# Fitting a nanobody to the strands of CsgC

A surface rich in serine, threonine, glutamine and glutamate poses a chemical problem: water already satisfies these groups, and a binder must make up for the water it displaces. The site studied here, on the curli assembly protein CsgC from Limnobaculum, is such a surface, formed mostly by strands. All structures and outcomes below come from computation, not experiment.

Target sequence: MSFLLAAALSNQLWFSTQQDAGNYTITPMVNLDSNCECTVSIEVQRKGSQGESRSLQQSHISLEGKKERALGQMKLNISQDDRVNITVTLSNGGNIEMKKQWSSSSKM

Starting nanobody: QLQLVESGGGLVQAGGSLRLSCTASGSILSAGWFRQGPGKEREFVAYIIYSGGSTWYADSVKGRFTISRDNAKNTLYLQMNSLKSEDTAVYYCAAFSYDNFHKMVWGKGTRVTVSS

Co-folded model of the target and the binder:
Amino acid sequence: MSFLLAAALSNQLWFSTQQDAGNYTITPMVNLDSNCECTVSIEVQRKGSQGESRSLQQSHISLEGKKERALGQMKLNISQDDRVNITVTLSNGGNIEMKKQWSSSSKM
Amino acid sequence: QLQLVESGGGLVQAGGSLRLSCTASGSILSAGWFRQGPGKEREFVAYIIYSGGSTWYADSVKGRFTISRDNAKNTLYLQMNSLKSEDTAVYYCAAFSYDNFHKMVWGKGTRVTVSS
Repeated sequence: MSFLLAAALSNQLWFSTQQDAGNYTITPMVNLDSNCECTVSIEVQRKGSQGESRSLQQSHISLEGKKERALGQMKLNISQDDRVNITVTLSNGGNIEMKKQWSSSSKM
Repeated sequence: QLQLVESGGGLVQAGGSLRLSCTASGSILSAGWFRQGPGKEREFVAYIIYSGGSTWYADSVKGRFTISRDNAKNTLYLQMNSLKSEDTAVYYCAAFSYDNFHKMVWGKGTRVTVSS
């Protein structure tokens, strides 16, 4: 199996995360094998002792294939009493439909 | 379930104009127009994000086509001016709803034929 061939055939959507105590910097990242006129959806849900909140934003982005791209950046302060879930969806209305979730509870 | 119904397609001479309409049965987060010409893959035409009203257009239609909406009628429009034979296609309305924001919903399409 060629290392280069496997990499050229897959679309990737992931989170890059940096943490300093309760301060998180979370960056959704994408690398597609072809160009995309894509819609990006980002949902942030927070549940804590003080209640819950939800935000949902969409944007349109022109993505170049075979090039790593940040879809945005979120800086969050997350206390031990809070749970945060982030859902990123990427769609071109055709062959691209991708979803990835990040959760503060995954840190354990 | 969100449903989308396109209308306004037809036969028009080159250089003419048409306005397509897309009526939605529910709340829309963002929406756009796509088209499929004979023997071609479906391609992006125009898109609008309802929050803030930002719009995008394919290079082939910039300056000739305008996407807009009427929130009171829950209707999306595509004003097509200076039509060319290459604009001949089935035009589809597509949208994301608040209820199912990760899956695009599609209309059945409306045919536009541009004759010389």

Numbering is sequential along each chain and follows no antibody scheme. All replacements are in the nanobody, and each mutant is compared with its parent, the best design so far.

## 1. Ser30→Tyr and Lys103→Tyr

Problem: Ser30, in the CDR1 loop, hydrogen-bonds to target Gln58, while Lys103, in CDR3, grazes target Glu97. Does replacing both with tyrosine damage binding?

Solution: It does; predicted binding suffers. No reliable pose emerges, and neither replacement can be blamed alone.

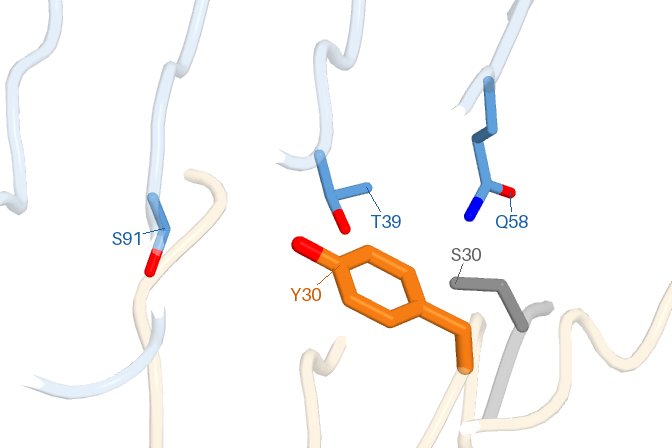
Ser30→Tyr is shown with the old side chain gray, the new one orange, and target Thr39, Gln58 and Ser91 blue. Only one of the repeated predictions is pictured each time, with dashes for its possible hydrogen bonds; the description keeps to bonds found in a majority of the models.

## 2. Tyr98→Val

Problem: Tyr98, in CDR3, lightly brushes target Arg54 and Leu56. Is the valine mutant worth pursuing?

Solution: Not for predicted binding, which is about unchanged, so the parent stays. Valine makes no lasting target contact, suggesting that the ring contributes little here.

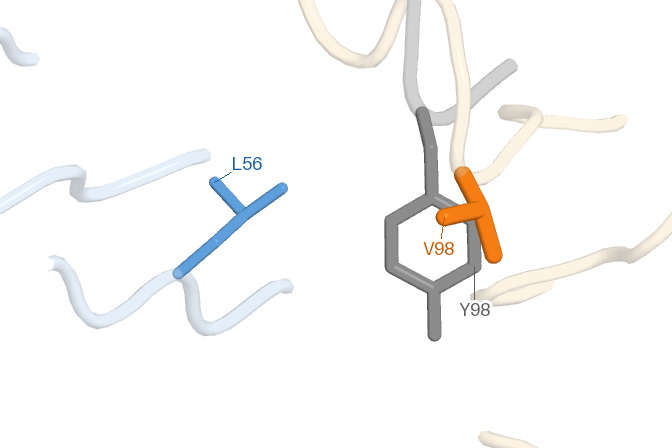
Tyr98→Val is shown with target Leu56.

## 3. His102→Asn

Problem: His102, in CDR3, only just reaches target Thr89 and Glu97. If asparagine were adopted, would it be worth keeping?

Solution: No, modelled binding declines. The pose is uncertain, and histidine's faint contacts do not explain the loss.

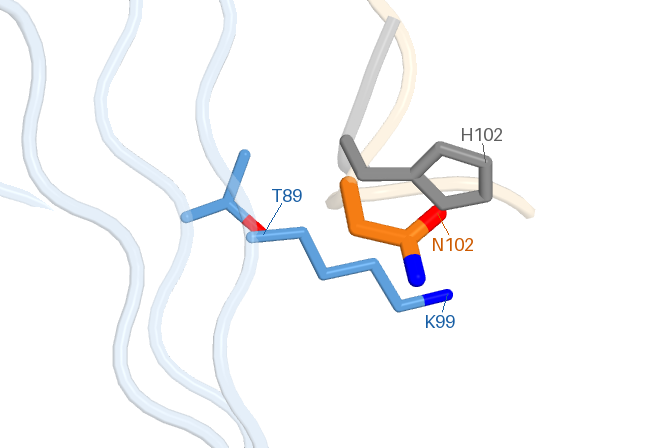
His102→Asn is shown with target Thr89 and Lys99.

## 4. Met104→Thr

Problem: Met104, late in CDR3, skims target Gly93. Does threonine here damage binding?

Solution: It does; computed binding suffers. The mutant cannot be placed with confidence. A short, branched side chain may be unable to reach the target's loop.

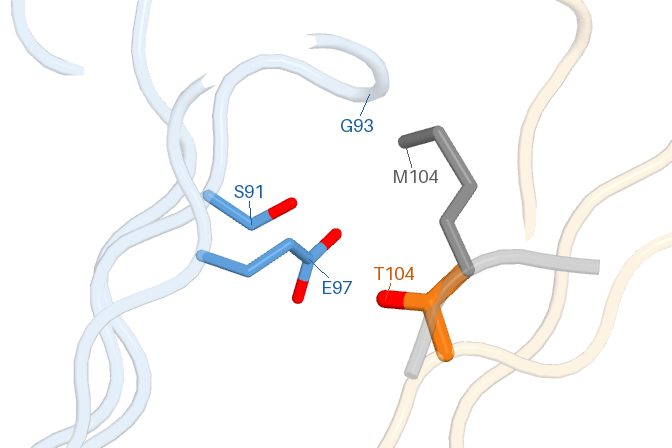
Met104→Thr is shown with target Ser91, Gly93 and Glu97.

## 5. Leu29→Gln and Met104→Ser

Problem: Leu29, in CDR1, rests against target Leu56 and Gln58, and Met104 grazes target Gly93. Is this double mutant worth pursuing?

Solution: No, it is predicted to bind worse. It has no dependable pose. Both replacements give up nonpolar surface, and either could be responsible.

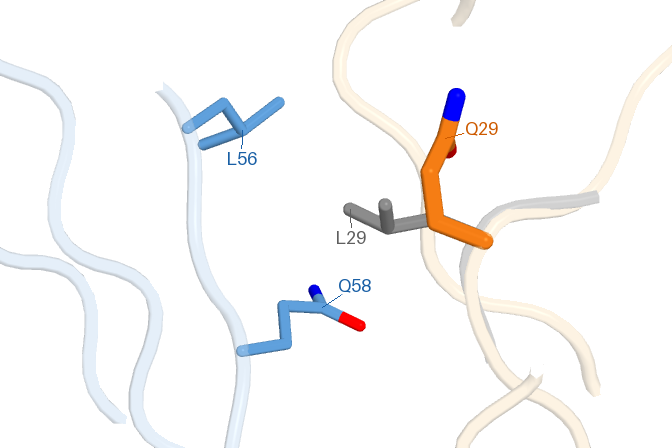
Leu29→Gln is laid onto the parent's pose, with target Leu56 and Gln58.

## 6. Met104→Arg

Problem: Met104 has only its marginal contact with target Gly93. If arginine were adopted, would it be worth keeping?

Solution: Yes, predicted binding improves greatly, and this mutant becomes the parent. Arg104 hydrogen-bonds to target Ser91 and lies against target Gly93, probably because it combines a long reach with hydrogen-bond donors at its tip.

The wider interface also shifts. Binder Phe101 gains target Ile42 and Gln57, binder Trp56 takes over from Phe44 against target Glu37, and binder Leu29 loses its packing.

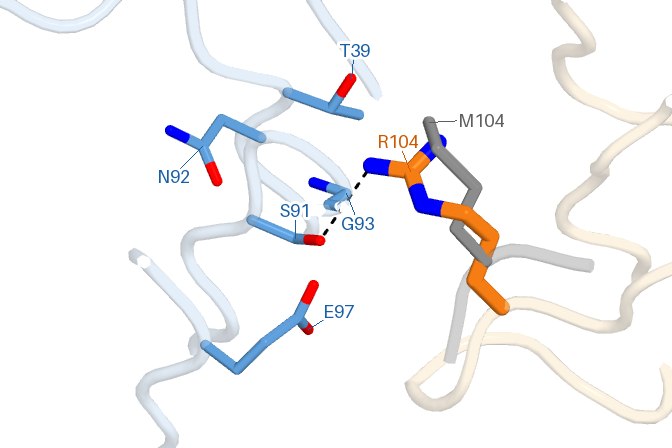
Met104→Arg is shown with target Thr39, Ser91, Gly93 and Glu97.

## 7. Phe96→Gln

Problem: Phe96, early in CDR3, covers target Thr39 and Gln58. Does glutamine here damage binding?

Solution: It does; modelled binding suffers badly. Gln96 hydrogen-bonds to target Gln58, but that apparently cannot repay the loss of the ring's broad packing surface.

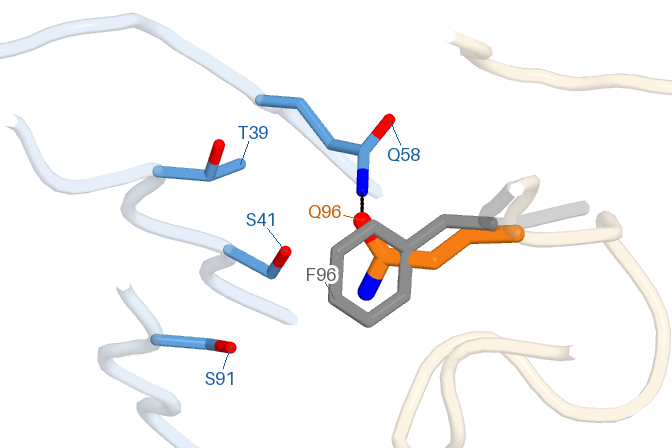
Phe96→Gln is shown with target Thr39, Ser41, Gln58 and Ser91.

## 8. Ser30→Lys

Problem: Ser30 hydrogen-bonds to target Gln58. Is the lysine mutant worth pursuing?

Solution: No, it is expected to bind far worse. No trustworthy pose results. The position may need a small side chain, which would also fit the earlier mutant containing Tyr30.

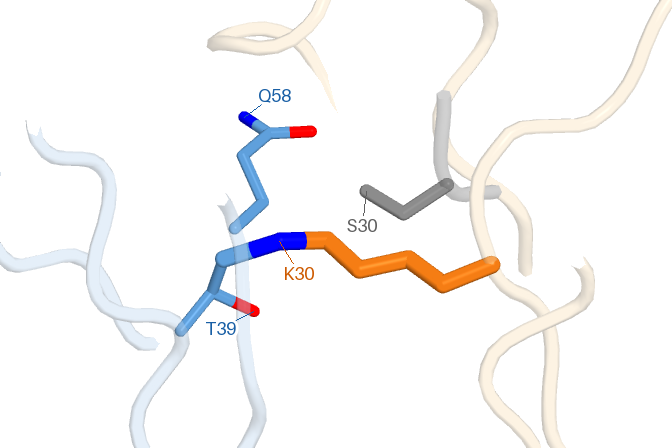
Ser30→Lys is shown with target Thr39 and Gln58.

## 9. Arg104→Gln

Problem: Arg104 bonds to target Ser91 and rests on target Gly93. If glutamine were adopted, would it be worth keeping?

Solution: No, computed binding declines sharply. Shorter and neutral, Gln104 only grazes those two residues, so polarity alone seems insufficient.

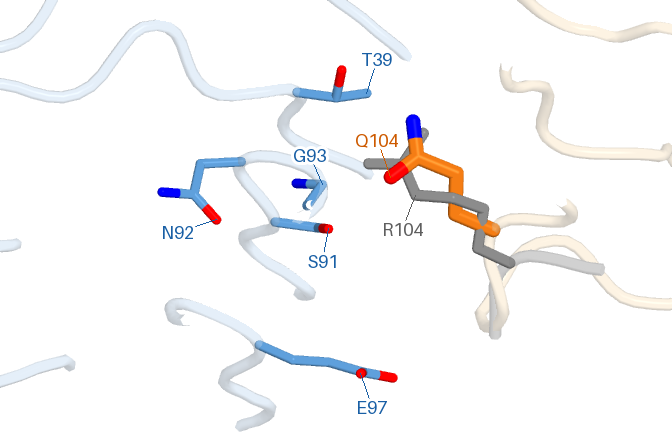
Arg104→Gln is shown with target Thr39, Ser91 and Gly93.

## 10. Leu29→Thr and Arg104→Ser

Problem: Leu29 now just brushes target Gln58, while Arg104 engages target Ser91 and Gly93. Does this pair of replacements damage binding?

Solution: It does; predicted binding suffers heavily. Thr29 gains a hydrogen bond to target Gln58, but Ser104 scarcely reaches target Ser91. Losing arginine is a plausible cause, though the two effects are not separated.

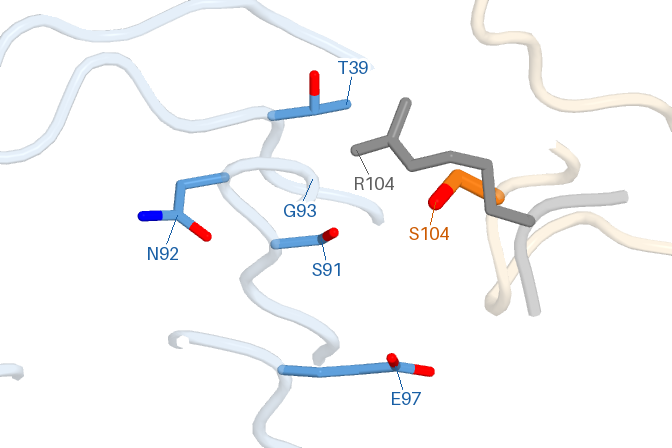
Arg104→Ser is shown with target Thr39, Ser91 and Gly93.

## 11. Phe101→Tyr

Problem: Phe101, in CDR3, spans two target strands, touching Ser41, Ile42 and Glu43 on one and Leu56, Gln57 and Gln58 on the other. Is the tyrosine mutant worth pursuing?

Solution: Not for modelled binding, which hardly changes, so the parent stays. Tyr101 packs against target Ser41, Glu43 and Leu56 and hydrogen-bonds to that glutamate. Binder Leu29 regains its packing, but binder His102 loses its bonds to target Glu43 and Thr89. The gains and losses may cancel.

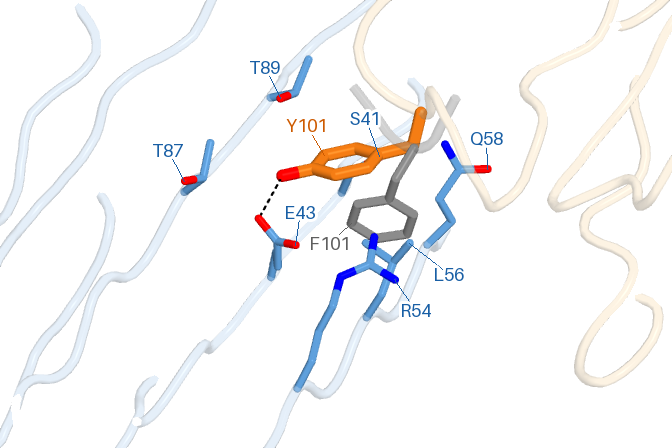
Phe101→Tyr is shown with target Ser41, Glu43, Leu56 and Gln58.

## 12. Arg104→Glu

Problem: Arg104 brings a positive charge to its contacts with target Ser91 and Gly93. If glutamate were adopted, would it be worth keeping?

Solution: No, predicted binding declines steeply. The pose is unresolved, but glutamate's side chain cannot donate arginine's hydrogen bond and might be repelled by target Glu97.

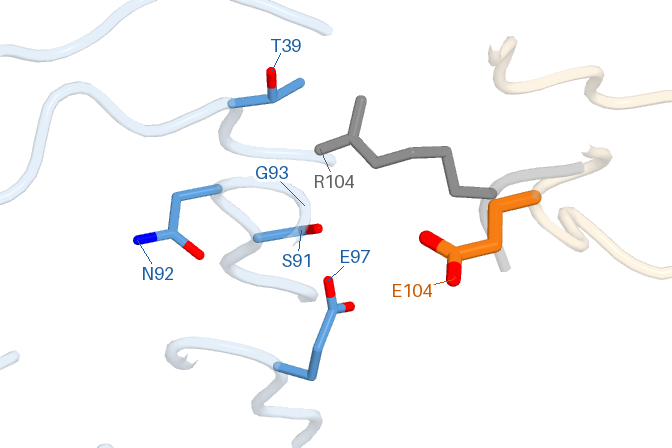
Arg104→Glu is laid onto the parent's pose, with target Ser91, Gly93 and Glu97.

## 13. Phe96→Gln and Arg104→Gln

Problem: Phe96 sits on target Thr39 and Gln58, and Arg104 meets target Ser91 and Gly93. Does glutamine at both positions damage binding?

Solution: It does; computed binding suffers severely. No convincing pose remains. Each replacement is costly alone, and neither rescues the other.

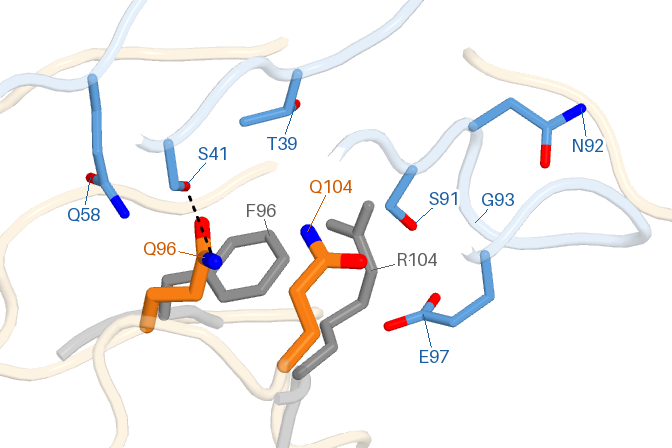
Phe96→Gln and Arg104→Gln are shown with target Thr39, Gln58, Ser91 and Gly93.

## 14. His102→Gly

Problem: In this parent, His102 packs against target Glu43, Thr87 and Thr89, hydrogen-bonding to the first and last. Is the glycine mutant worth pursuing?

Solution: No, it is predicted to bind much worse. Gly102 keeps only a faint contact with target Thr89. Lost packing and hydrogen bonds probably account for this, and glycine may also loosen the loop.

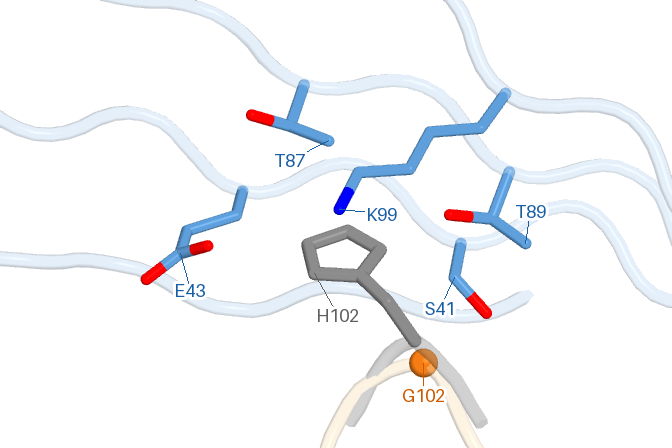
His102→Gly is shown with target Glu43, Thr87 and Thr89.

## 15. Tyr98→Arg

Problem: Tyr98 now leans on target Leu56 and makes a backbone hydrogen bond to target Arg54. If arginine were adopted, would it be worth keeping?

Solution: Yes, modelled binding improves, and Arg98 joins Arg104 in the parent. Arg98 still packs against target Leu56, and no new contact explains the gain.

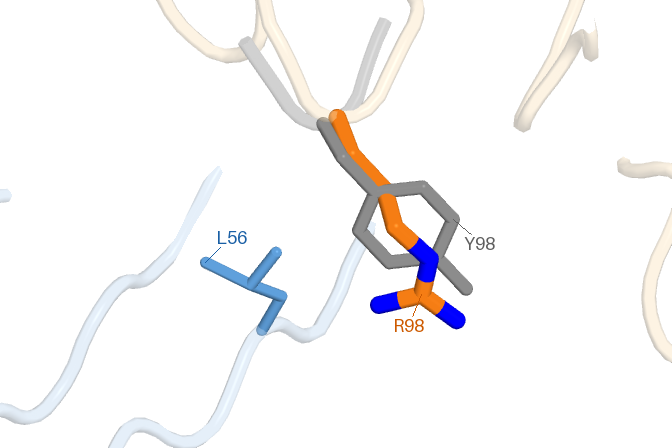
Tyr98→Arg is shown with target Leu56.

## 16. Leu29→Tyr and Tyr47→Thr

Problem: Leu29 grazes target Gln58, and Tyr47, at the edge of CDR2, rests on target His60. Do these replacements damage binding?

Solution: They don't; predicted binding improves, and both are carried forward. Tyr29 packs against target Leu56 and Gln58 and hydrogen-bonds to that leucine's backbone, while Thr47 still touches target His60. Binder Arg104 gains a bond to target Thr39 and leaves target Gly93.

Tyrosine may suit this strand by offering both a ring and a hydroxyl, but neither replacement is tested alone.

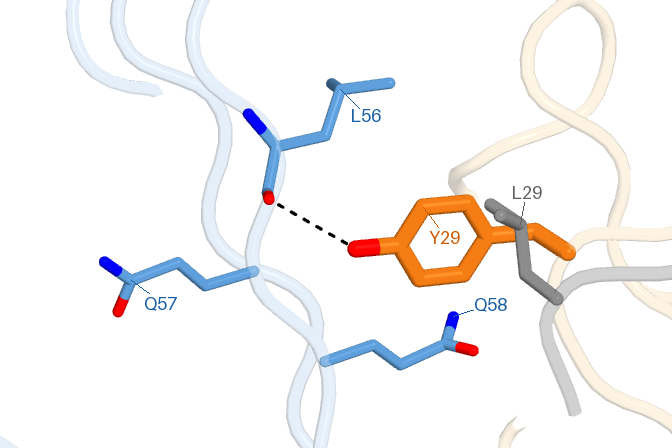
Leu29→Tyr is shown with target Leu56, Gln57 and Gln58.

## 17. His102→Phe

Problem: His102 lies against target Ser41, Thr87 and Thr89 and hydrogen-bonds to target Glu43 and Thr89. Is the phenylalanine mutant worth pursuing?

Solution: No, it is expected to bind far worse. Phe102 packs against all these residues but cannot make the hydrogen bonds. Binder Arg98 and Phe101 also lose their backbone bonds to target Arg54 and Ser41, respectively. Histidine's ring nitrogens therefore seem to matter beyond its bulk.

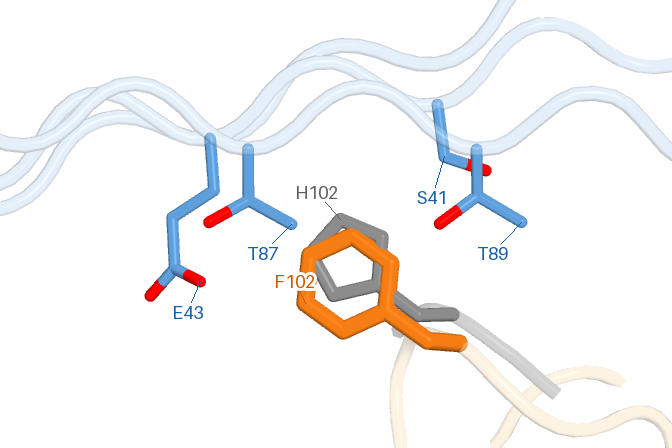
His102→Phe is shown with target Ser41, Glu43, Thr87 and Thr89.

## 18. Ser30→Glu and Phe101→Val

Problem: Ser30 bonds to target Gln58, while Phe101 bridges two strands and bonds through its backbone to target Ser41. If both replacements were adopted, would they be worth keeping?

Solution: No, computed binding declines drastically. No pose is reliable. Glutamate may crowd position 30 and valine may be too small to span the strands, but their shares are unknown.

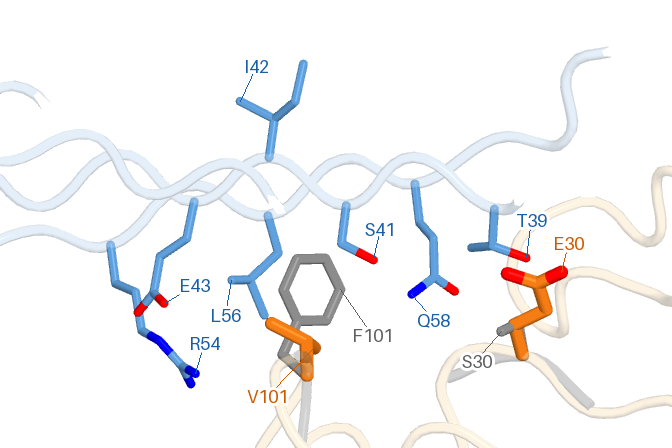
Ser30→Glu and Phe101→Val are laid onto the parent's pose, with target Ser41, Glu43, Leu56 and Gln58.

## What the predictions favor

The best design is mutant 16, carrying Leu29→Tyr, Tyr47→Thr, Tyr98→Arg and Met104→Arg. It has a confidently modelled interface and is predicted to bind far better than the start.

Final nanobody: QLQLVESGGGLVQAGGSLRLSCTASGSIYSAGWFRQGPGKEREFVATIIYSGGSTWYADSVKGRFTISRDNAKNTLYLQMNSLKSEDTAVYYCAAFSRDNFHKRVWGKGTRVTVSS

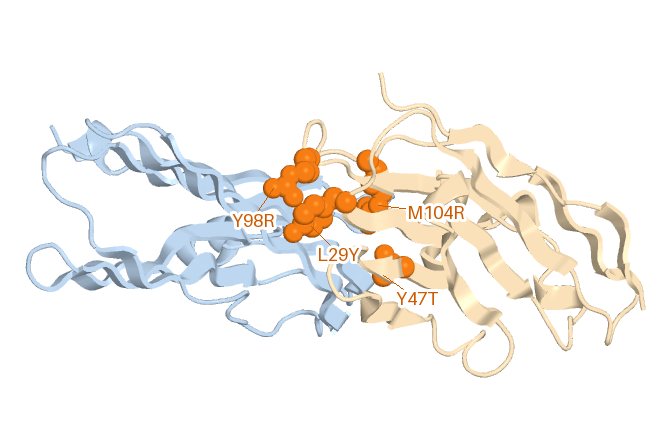
The final complex shows the target in pale blue and the binder in pale orange, with side chains that differ from the start as orange spheres.

The predictions favor rings laid across the target's strands: binder Phe96 over target Thr39 and Gln58, and phenylalanine or tyrosine at binder position 101 over target Ser41, Glu43 and Leu56. Around these they favor hydrogen-bonding side chains of suitable reach: small Ser30 for target Gln58, His102 for target Glu43 and Thr89, and long, positive Arg104 for target Thr39 and Ser91. Binder Arg98 helps for unclear reasons, and Tyr29 and Thr47 are supported only as a pair.

They disfavor long or bulky side chains at binder position 30, shorter or acidic ones at 104, and residues at 102 that lack either histidine's ring or its polarity. Even on this polar surface, they argue against trading the packing of Phe96 for a hydrogen bond.